# Designing a minibinder against bacterial alkyl hydroperoxide reductase

The starting design is a helical binder of 84 residues that rests mainly through its third helix on a bacterial alkyl hydroperoxide reductase. All structures and binding effects here are computed, so they are plausible estimates rather than measurements.

Target sequence: MKKLITASFFAFTLALTGCQNSPTVSQKSPTVLQNAAEAATPVRVGSPAPEFTATDSNGKSHKLSDFKGKTVVLEWTNHQCPFVRKHYESNNMQQLQKDATSKGVVWLSVISSAQGQQGYLTPQEANEQTKTRNASPTAVLLDPNGQIGRLYQARTTPHMFVIDKKGVLQYAGAIDDKPSTNSADVKSSKNYVSDAVNSVLQGKAVANSTTQPYGCSVKYGS

Starting binder: EELLESGLTEEQLEEQLEVIDERKDEYKENKEAFEKGVEEILEYLKEKGVKLDKYRAQNLPDLMYILVQYPGSISVEEFAKYLQ

Predicted starting complex, target first:
Amino acid sequence: MKKLITASFFAFTLALTGCQNSPTVSQKSPTVLQNAAEAATPVRVGSPAPEFTATDSNGKSHKLSDFKGKTVVLEWTNHQCPFVRKHYESNNMQQLQKDATSKGVVWLSVISSAQGQQGYLTPQEANEQTKTRNASPTAVLLDPNGQIGRLYQARTTPHMFVIDKKGVLQYAGAIDDKPSTNSADVKSSKNYVSDAVNSVLQGKAVANSTTQPYGCSVKYGS
Amino acid sequence: EELLESGLTEEQLEEQLEVIDERKDEYKENKEAFEKGVEEILEYLKEKGVKLDKYRAQNLPDLMYILVQYPGSISVEEFAKYLQ
Repeated sequence: MKKLITASFFAFTLALTGCQNSPTVSQKSPTVLQNAAEAATPVRVGSPAPEFTATDSNGKSHKLSDFKGKTVVLEWTNHQCPFVRKHYESNNMQQLQKDATSKGVVWLSVISSAQGQQGYLTPQEANEQTKTRNASPTAVLLDPNGQIGRLYQARTTPHMFVIDKKGVLQYAGAIDDKPSTNSADVKSSKNYVSDAVNSVLQGKAVANSTTQPYGCSVKYGS
Repeated sequence: EELLESGLTEEQLEEQLEVIDERKDEYKENKEAFEKGVEEILEYLKEKGVKLDKYRAQNLPDLMYILVQYPGSISVEEFAKYLQ
């Protein structure tokens, strides 16, 4: 084990000793990183959801404010992520999408994987993936520059948000309470998104309005 | 070196190990479990002769995070399946 770790980390050990590998890569420039951080407004349950404009996989432009009067679900997704696959292979995600949209909820799947990263899809590939998985989102939004993902501080796939008809964020977090890759866990899990959508549609407070998301890290570009 | 024998390039390995290192503070309460988990996965990959590609290698830090945060949430065999 010590030998394997040493061999596996030989090149990475230089990075793990840490001091010299403060990335002077510089230079992703301290200015750029600081500006991004300063521009970022924390996403907060109980506050207005951040406004965005995005193009979907069919080339249509959407603004979040176009959906005022409707409940909106945002699903951060990466089709190659085992935690996303858990929910699509079990049909859990498809059932959630179908149930929500049948009640007039707008379901927006968001792909923030940068080009060259796991989960990136061209518009045509996103449509093919939607068909192949029998998914029924209202639209698939493409965010390859990560603007929407960073605005929402989306950090995992899946990462779920429920926005009420007034544009107020009512839920942010995990899809359910079972942080595993095993599809068999779905039937015994508490689905936070289903609960949040139902509460919002009934005009009730969301009991678990913020939870810790689990999944793959969002594959933002550098 | 032994991961290079398993099909990872040096660049791909360095990239994913940097992601793991950047998330190190998320593991700090479970450092011993993290180190043991890394050992078990690397040994399993070596034993099975698993080759990784660029995109599947990106599952390594994500699965390590879940395994450390929620022990027992994924088996070594299932972990390796998502890397193949």

Along helix 3, binder Lys54, Tyr55, Gln58 and Asn59 meet the target's Gly116–Gln118 loop. Binder Asp62 reaches target Cys216, Ser217 and Lys219, while binder Leu63 and Ile66 cover target Phe83. Beyond this helix, binder Tyr70, Glu78 and Tyr82 meet the target loop bearing Pro179 and Thr181. Each trial mutates the best binder so far, called the incumbent.

1. Binder Val38 grazes target Met1, Lys54 hydrogen-bonds to the target's Gly116 backbone, and Tyr70 rests on target Pro179. Following Val38 to Tyr, Lys54 to Gln and Tyr70 to Ile, how does the binder compare with the incumbent? It is predicted to bind far worse. No reliable placement emerges, and the blame cannot be divided among the mutations.

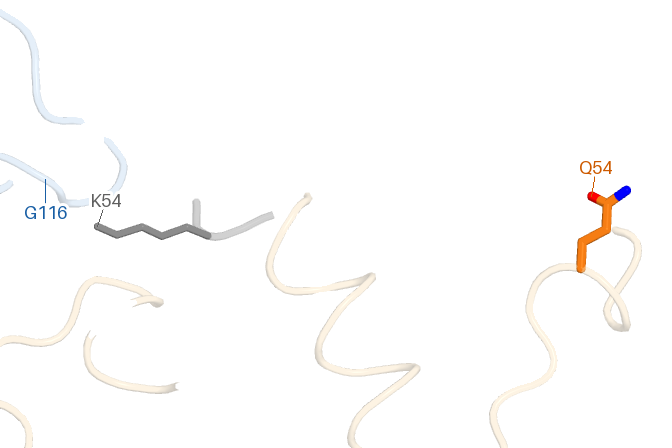
Lys54 to Gln near target Gly116, overlaid on the earlier pose, with the old side chain gray, the new one orange and the target blue. Here and below, any dashes link polar atoms that lie close in one sampled model; the text goes by what most predictions agree on, which may be fewer bonds.

2. Binder Asp62 touches target Cys216, hydrogen-bonds to Ser217's backbone and side chain, and forms a salt bridge with Lys219. If we swap Asp62 to Leu, does the binder hold on any differently? Yes, its predicted hold weakens greatly. The pose becomes uncertain, probably because leucine offers neither a charge nor side-chain hydrogen bonding.

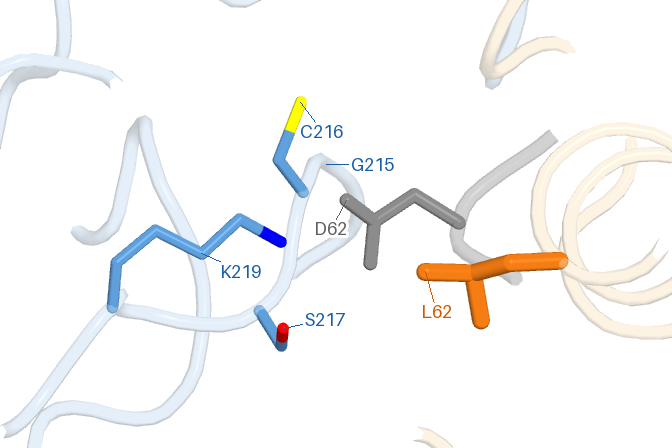
Asp62 to Leu, overlaid beside target Gly215, Cys216, Ser217 and Lys219.

3. Binder Asn59 lies against target Pro82 and hydrogen-bonds to Gln118. Is the binder improved by Asn59 to Tyr? It appears not; predicted binding worsens sharply. There is no dependable pose, suggesting that a bulky ring fits poorly where the small amide sits.

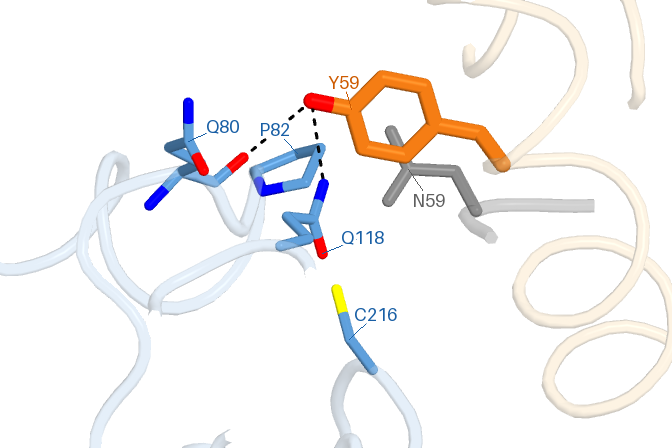
Asn59 to Tyr among target Gln80, Pro82, Gln118 and Cys216.

4. Binder Leu42 has no lasting target contact, Tyr55 lies along target Gln117 and Gln118, and Ile66 touches target Phe83. Is binding lost with Leu42 to Lys, Tyr55 to Phe and Ile66 to Met? No, predicted binding improves, and this becomes the incumbent. In a shifted pose, Lys42 remains unengaged, Phe55 adds target Gln80, and Met66 spans target Phe83, Pro179 and Tyr214. Binder Ser73 gains a backbone-to-backbone hydrogen bond with target Thr181. Methionine's flexible reach may suit its hydrophobic patch, but no mutation is isolated here.

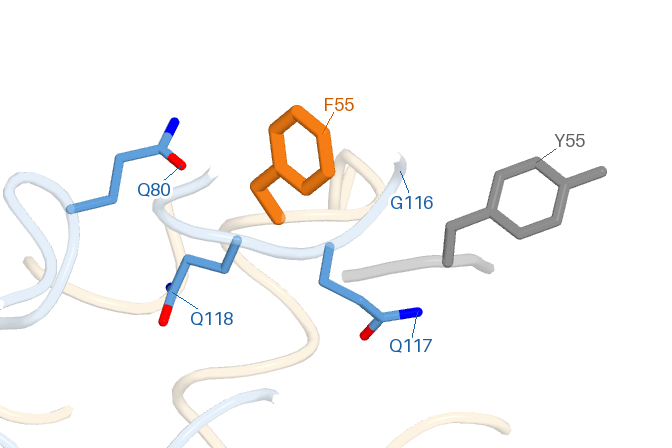
Tyr55 to Phe beside target Gln80, Gly116, Gln117 and Gln118.

5. Binder Leu52 sits in a loop, with no persistent target partner. Is binding preserved, improved or reduced following Leu52 to Arg? It is predicted to be reduced. Arginine finds no partner either, yet the binder adopts a different pose. Direct contacts do not explain the decline.

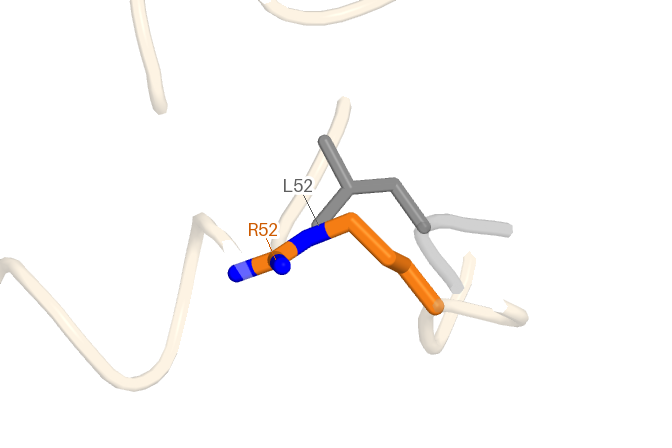
Leu52 to Arg, with no target residue near enough to draw.

6. Binder Asp62 engages target Cys216, Ser217 and Lys219. Following Asp62 to Glu, how does the binder compare with the incumbent? Its computed binding is much worse. It cannot be placed reliably despite keeping the charge, so an extra methylene probably carries the carboxylate out of position.

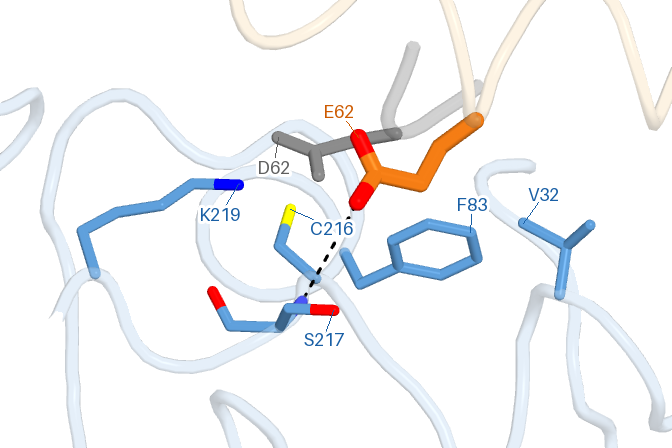
Asp62 to Glu with target Val32, Phe83, Cys216, Ser217 and Lys219.

7. Binder Glu14 lacks a regular target contact, Leu63 touches target Pro82 and Phe83, and Ser73 meets target Ser180 and the Thr181 backbone. If we swap Glu14 to Lys, Leu63 to Phe and Ser73 to Gln, does the hold change? Yes, it is predicted to weaken. As the pose shifts, Lys14 stays unengaged, Phe63 adds target Thr181, and binder Ile74 gains target Phe83 and Ser180. Gln73 only brushes target Pro179 and Ser180. Its lost backbone hydrogen bond is a plausible cause, though not an isolated one.

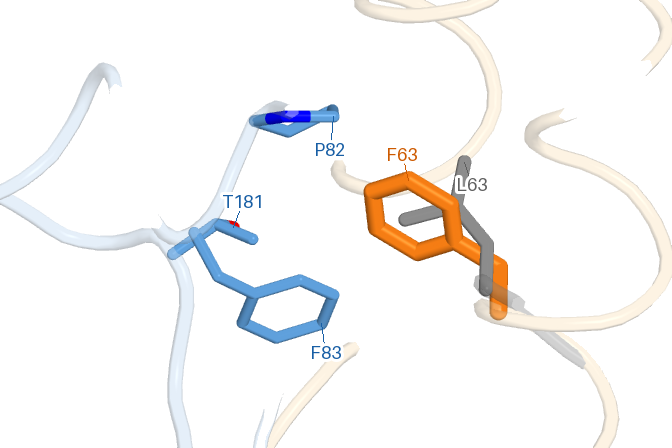
Leu63 to Phe beside target Pro82, Phe83 and Thr181.

8. Binder Asp21 has no stable target partner, Phe55 lies against target Gln80, Gln117 and Gln118, and Asp62 bonds to target Ser217 and Lys219. Is the binder improved by Asp21 to Gln, Phe55 to Arg and Asp62 to Val? It appears not; modelled binding falls steeply. No trustworthy pose remains. Losing Asp62 could be enough, although the other mutations may contribute.

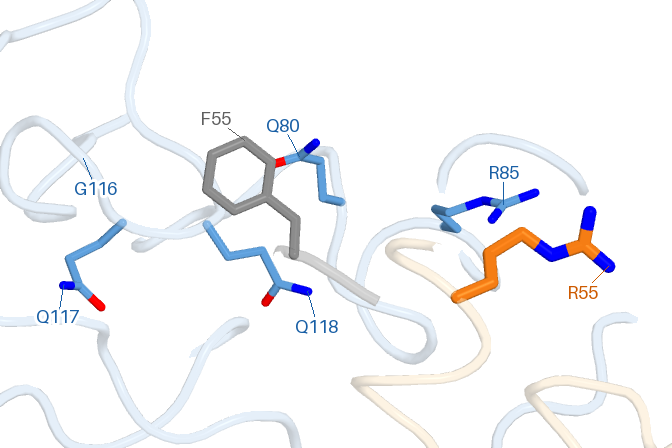
Phe55 to Arg, overlaid near target Gln80, Arg85 and Gly116–Gln118.

9. Binder Glu78, in helix 4, hydrogen-bonds to target Thr181. Is binding lost with Glu78 to Asp? No, a large gain is predicted, making this the incumbent. Asp78 keeps the bond, and its shorter side chain may hold the target loop in a better position. The shifted pose also brings binder Lys36 onto target Phe12, and binder Glu40 and Leu67 onto target Phe9, so the source of the gain is uncertain.

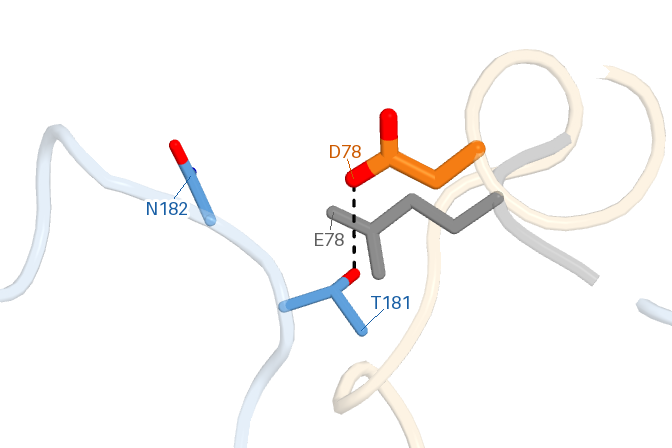
Glu78 to Asp beside target Thr181 and Asn182.

10. Binder Lys31, in helix 2, makes no sustained target contact. Is binding preserved, improved or reduced following Lys31 to Pro? It is predicted to improve, and the mutation is carried forward. Pro31 is also unengaged. The pose shifts, and binder Ala33, Lys36 and Glu40 leave target Leu16, Phe12 and Phe9, respectively. Those contacts therefore seem dispensable, but the interface offers no clear reason for the gain.

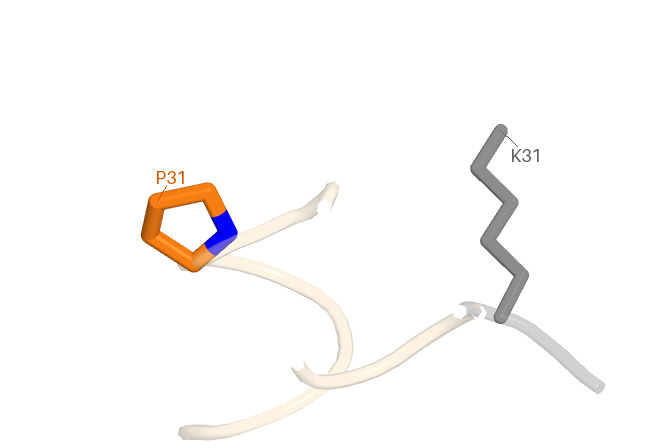
Lys31 to Pro, with no target residue within drawing range.

11. Binder Phe55 nestles against target Gln80 and Gly116–Gln118, with a backbone hydrogen bond to Gln118. Following Phe55 to Ile, how does the binder compare with the incumbent? It is expected to bind worse. Ile55 loses steady contact, and binder Lys54 and Gln58 lose their hydrogen bonds to the same loop. A flat ring probably seats this end of the helix better than a branched side chain does.

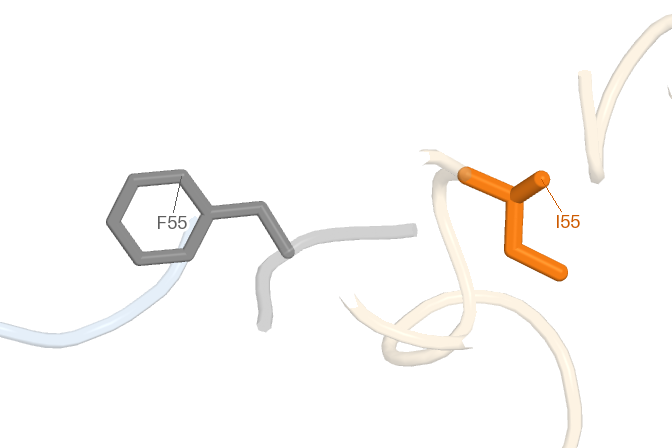
Phe55 to Ile, with no target residue close enough to show.

12. Binder Asp62 pairs with target Lys219 and hydrogen-bonds to Ser217. If we swap Asp62 to Arg, does the binder hold on any differently? Yes, it loses much of its predicted hold. No convincing pose is found, consistent with forcing a long, positive side chain next to the target's lysine.

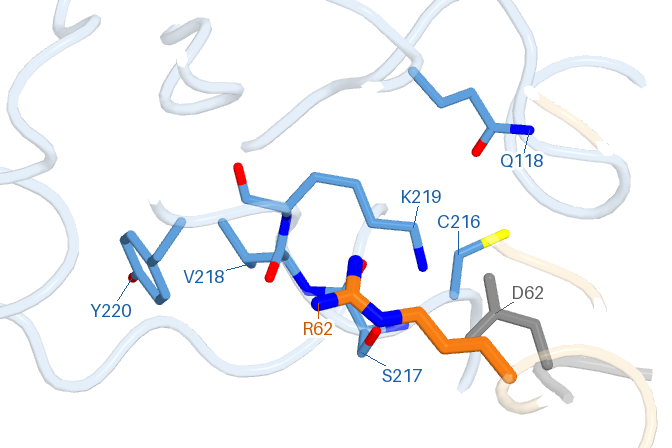
Asp62 to Arg, overlaid near target Gln118 and Cys216–Tyr220.

13. Binder Leu63 covers target Pro82 and Phe83. Is the binder improved by Leu63 to Phe alone? It appears not; predicted binding is about the same, and the incumbent stays. Phe63 keeps both partners, while binder Tyr82 slips off target Thr181. The patch seems to tolerate a larger hydrophobic group, which points toward the other mutations as the trouble in trial 7.

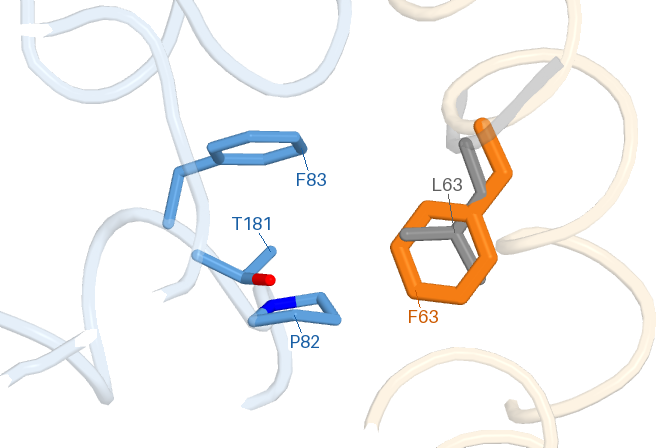
Leu63 to Phe with target Pro82, Phe83 and Thr181.

14. Binder Phe55 rests against target Gln80 and Gly116–Gln118. Is binding lost with Phe55 to Tyr? No, it is predicted to be preserved, and the incumbent keeps Phe55. Tyr55 retains the backbone hydrogen bond and all these partners except Gly116. The ring seems to matter more than the hydroxyl, suggesting that trial 4 owes its gain to its other mutations.

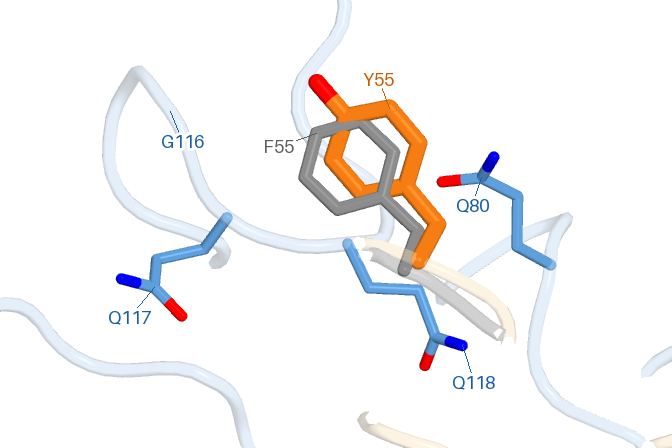
Phe55 to Tyr beside target Gln80, Gly116, Gln117 and Gln118.

15. Binder Asn59 meets target Pro82 and Gln118, Leu63 covers target Pro82 and Phe83, and Lys81 forms a salt bridge with target Glu89 near the like-charged Arg85. Is binding preserved, improved or reduced following Asn59 to Asp, Leu63 to Phe and Lys81 to Gly? It is greatly reduced in the prediction. Asp59 keeps its partners, Phe63 trades target Phe83 for Thr181, and Gly81 disengages. Binder Tyr82 gains a hydrogen bond to the target's Gln80 backbone, but binder Ser73 and Asp78 lose theirs to target Thr181. Glycine may loosen helix 4 as well as removing the salt bridge, though the new charge at position 59 could also hurt.

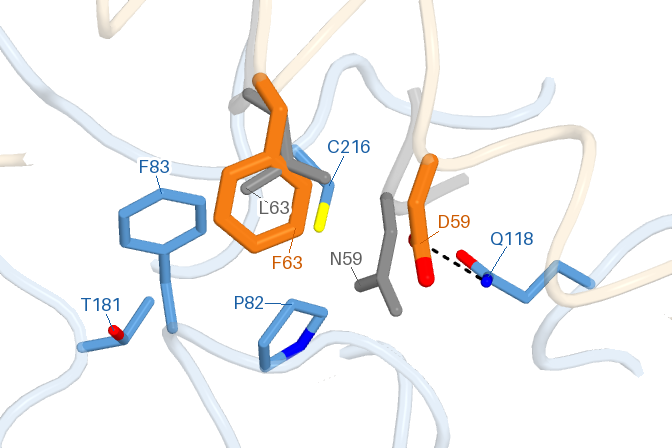
Asn59 to Asp and Leu63 to Phe among target Pro82, Phe83, Gln118, Thr181 and Cys216.

16. Binder Ser73, in a loop, bonds backbone to backbone with target Thr181. Following Ser73 to Gly, how does the binder compare with the incumbent? It is predicted to bind far worse. Gly73 merely skims target Pro179–Thr181, and binder Asp78 releases Thr181, although binder Ile74 now touches it. Glycine has the same backbone bonding groups, so the likely cause is a more flexible loop.

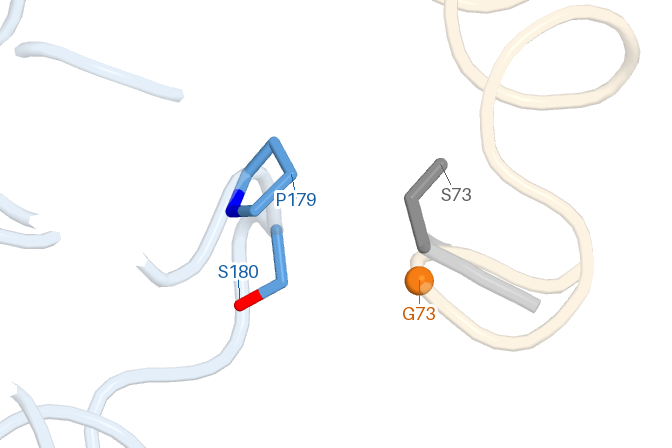
Ser73 to Gly beside target Pro179 and Ser180.

17. Binder Asn59 bonds to target Gln118, Asp62 to target Ser217 and Lys219, and Asp78 to target Thr181. If we swap Asn59 to Ile, Asp62 to Met and Asp78 to Tyr, does the hold change? Yes, the modelled hold weakens drastically. The binder has no well-defined placement. Removing these short polar side chains probably dismantles its hydrogen bonding, though their separate shares are unknown.

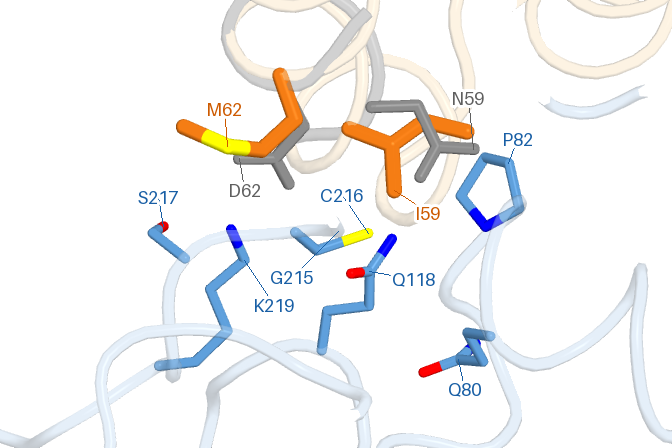
Asp62 to Met and Asn59 to Ile, overlaid near target Pro82, Gln118, Cys216, Ser217 and Lys219.

18. Binder Leu63 sits against target Pro82 and Phe83. Is the binder improved by Leu63 to Ile? It appears not; computed binding hardly changes, and the incumbent stays. Ile63 has no consistent target contact in the shifted pose, suggesting that this position contributes little on its own.

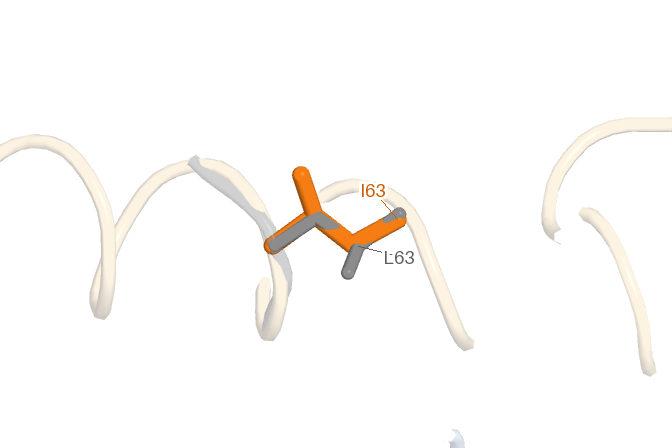
Leu63 to Ile, with no target residue near enough to draw.

The best design overall comes from trial 10 and is predicted to bind far better than the start. It carries Lys31 to Pro, Leu42 to Lys, Tyr55 to Phe, Ile66 to Met and Glu78 to Asp.

Final binder: EELLESGLTEEQLEEQLEVIDERKDEYKENPEAFEKGVEEIKEYLKEKGVKLDKFRAQNLPDLMYMLVQYPGSISVEDFAKYLQ

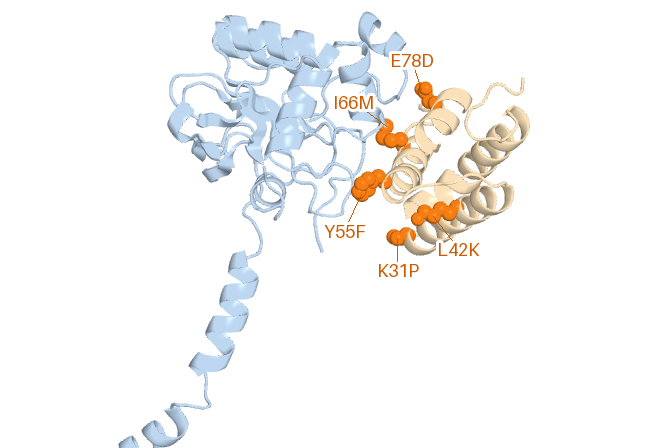
The final complex, with the target pale blue, the binder pale orange and side chains that differ from the start as orange spheres.

Against this target, the predictions favor short, precisely placed polar side chains: binder Asp62 facing target Ser217 and Lys219, Asn59 facing target Pro82 and Gln118, and Asp78 facing target Thr181. At both acidic positions, aspartate fares much better than glutamate. They also favor Phe or Tyr at binder position 55, along the target's Gly116–Gln118 loop, and Ser73 for backbone pairing with target Thr181.

Hydrophobic side chains suit the area around target Phe83, where binder position 63 accepts Leu, Phe or Ile. Binder Met66 and Lys81 are reasonable to keep, though neither is tested alone, and Pro31 helps for no evident reason. The predictions argue against replacing binder Asp62, and against Tyr at 59, Ile at 55, Gly at 73 or Arg at 52.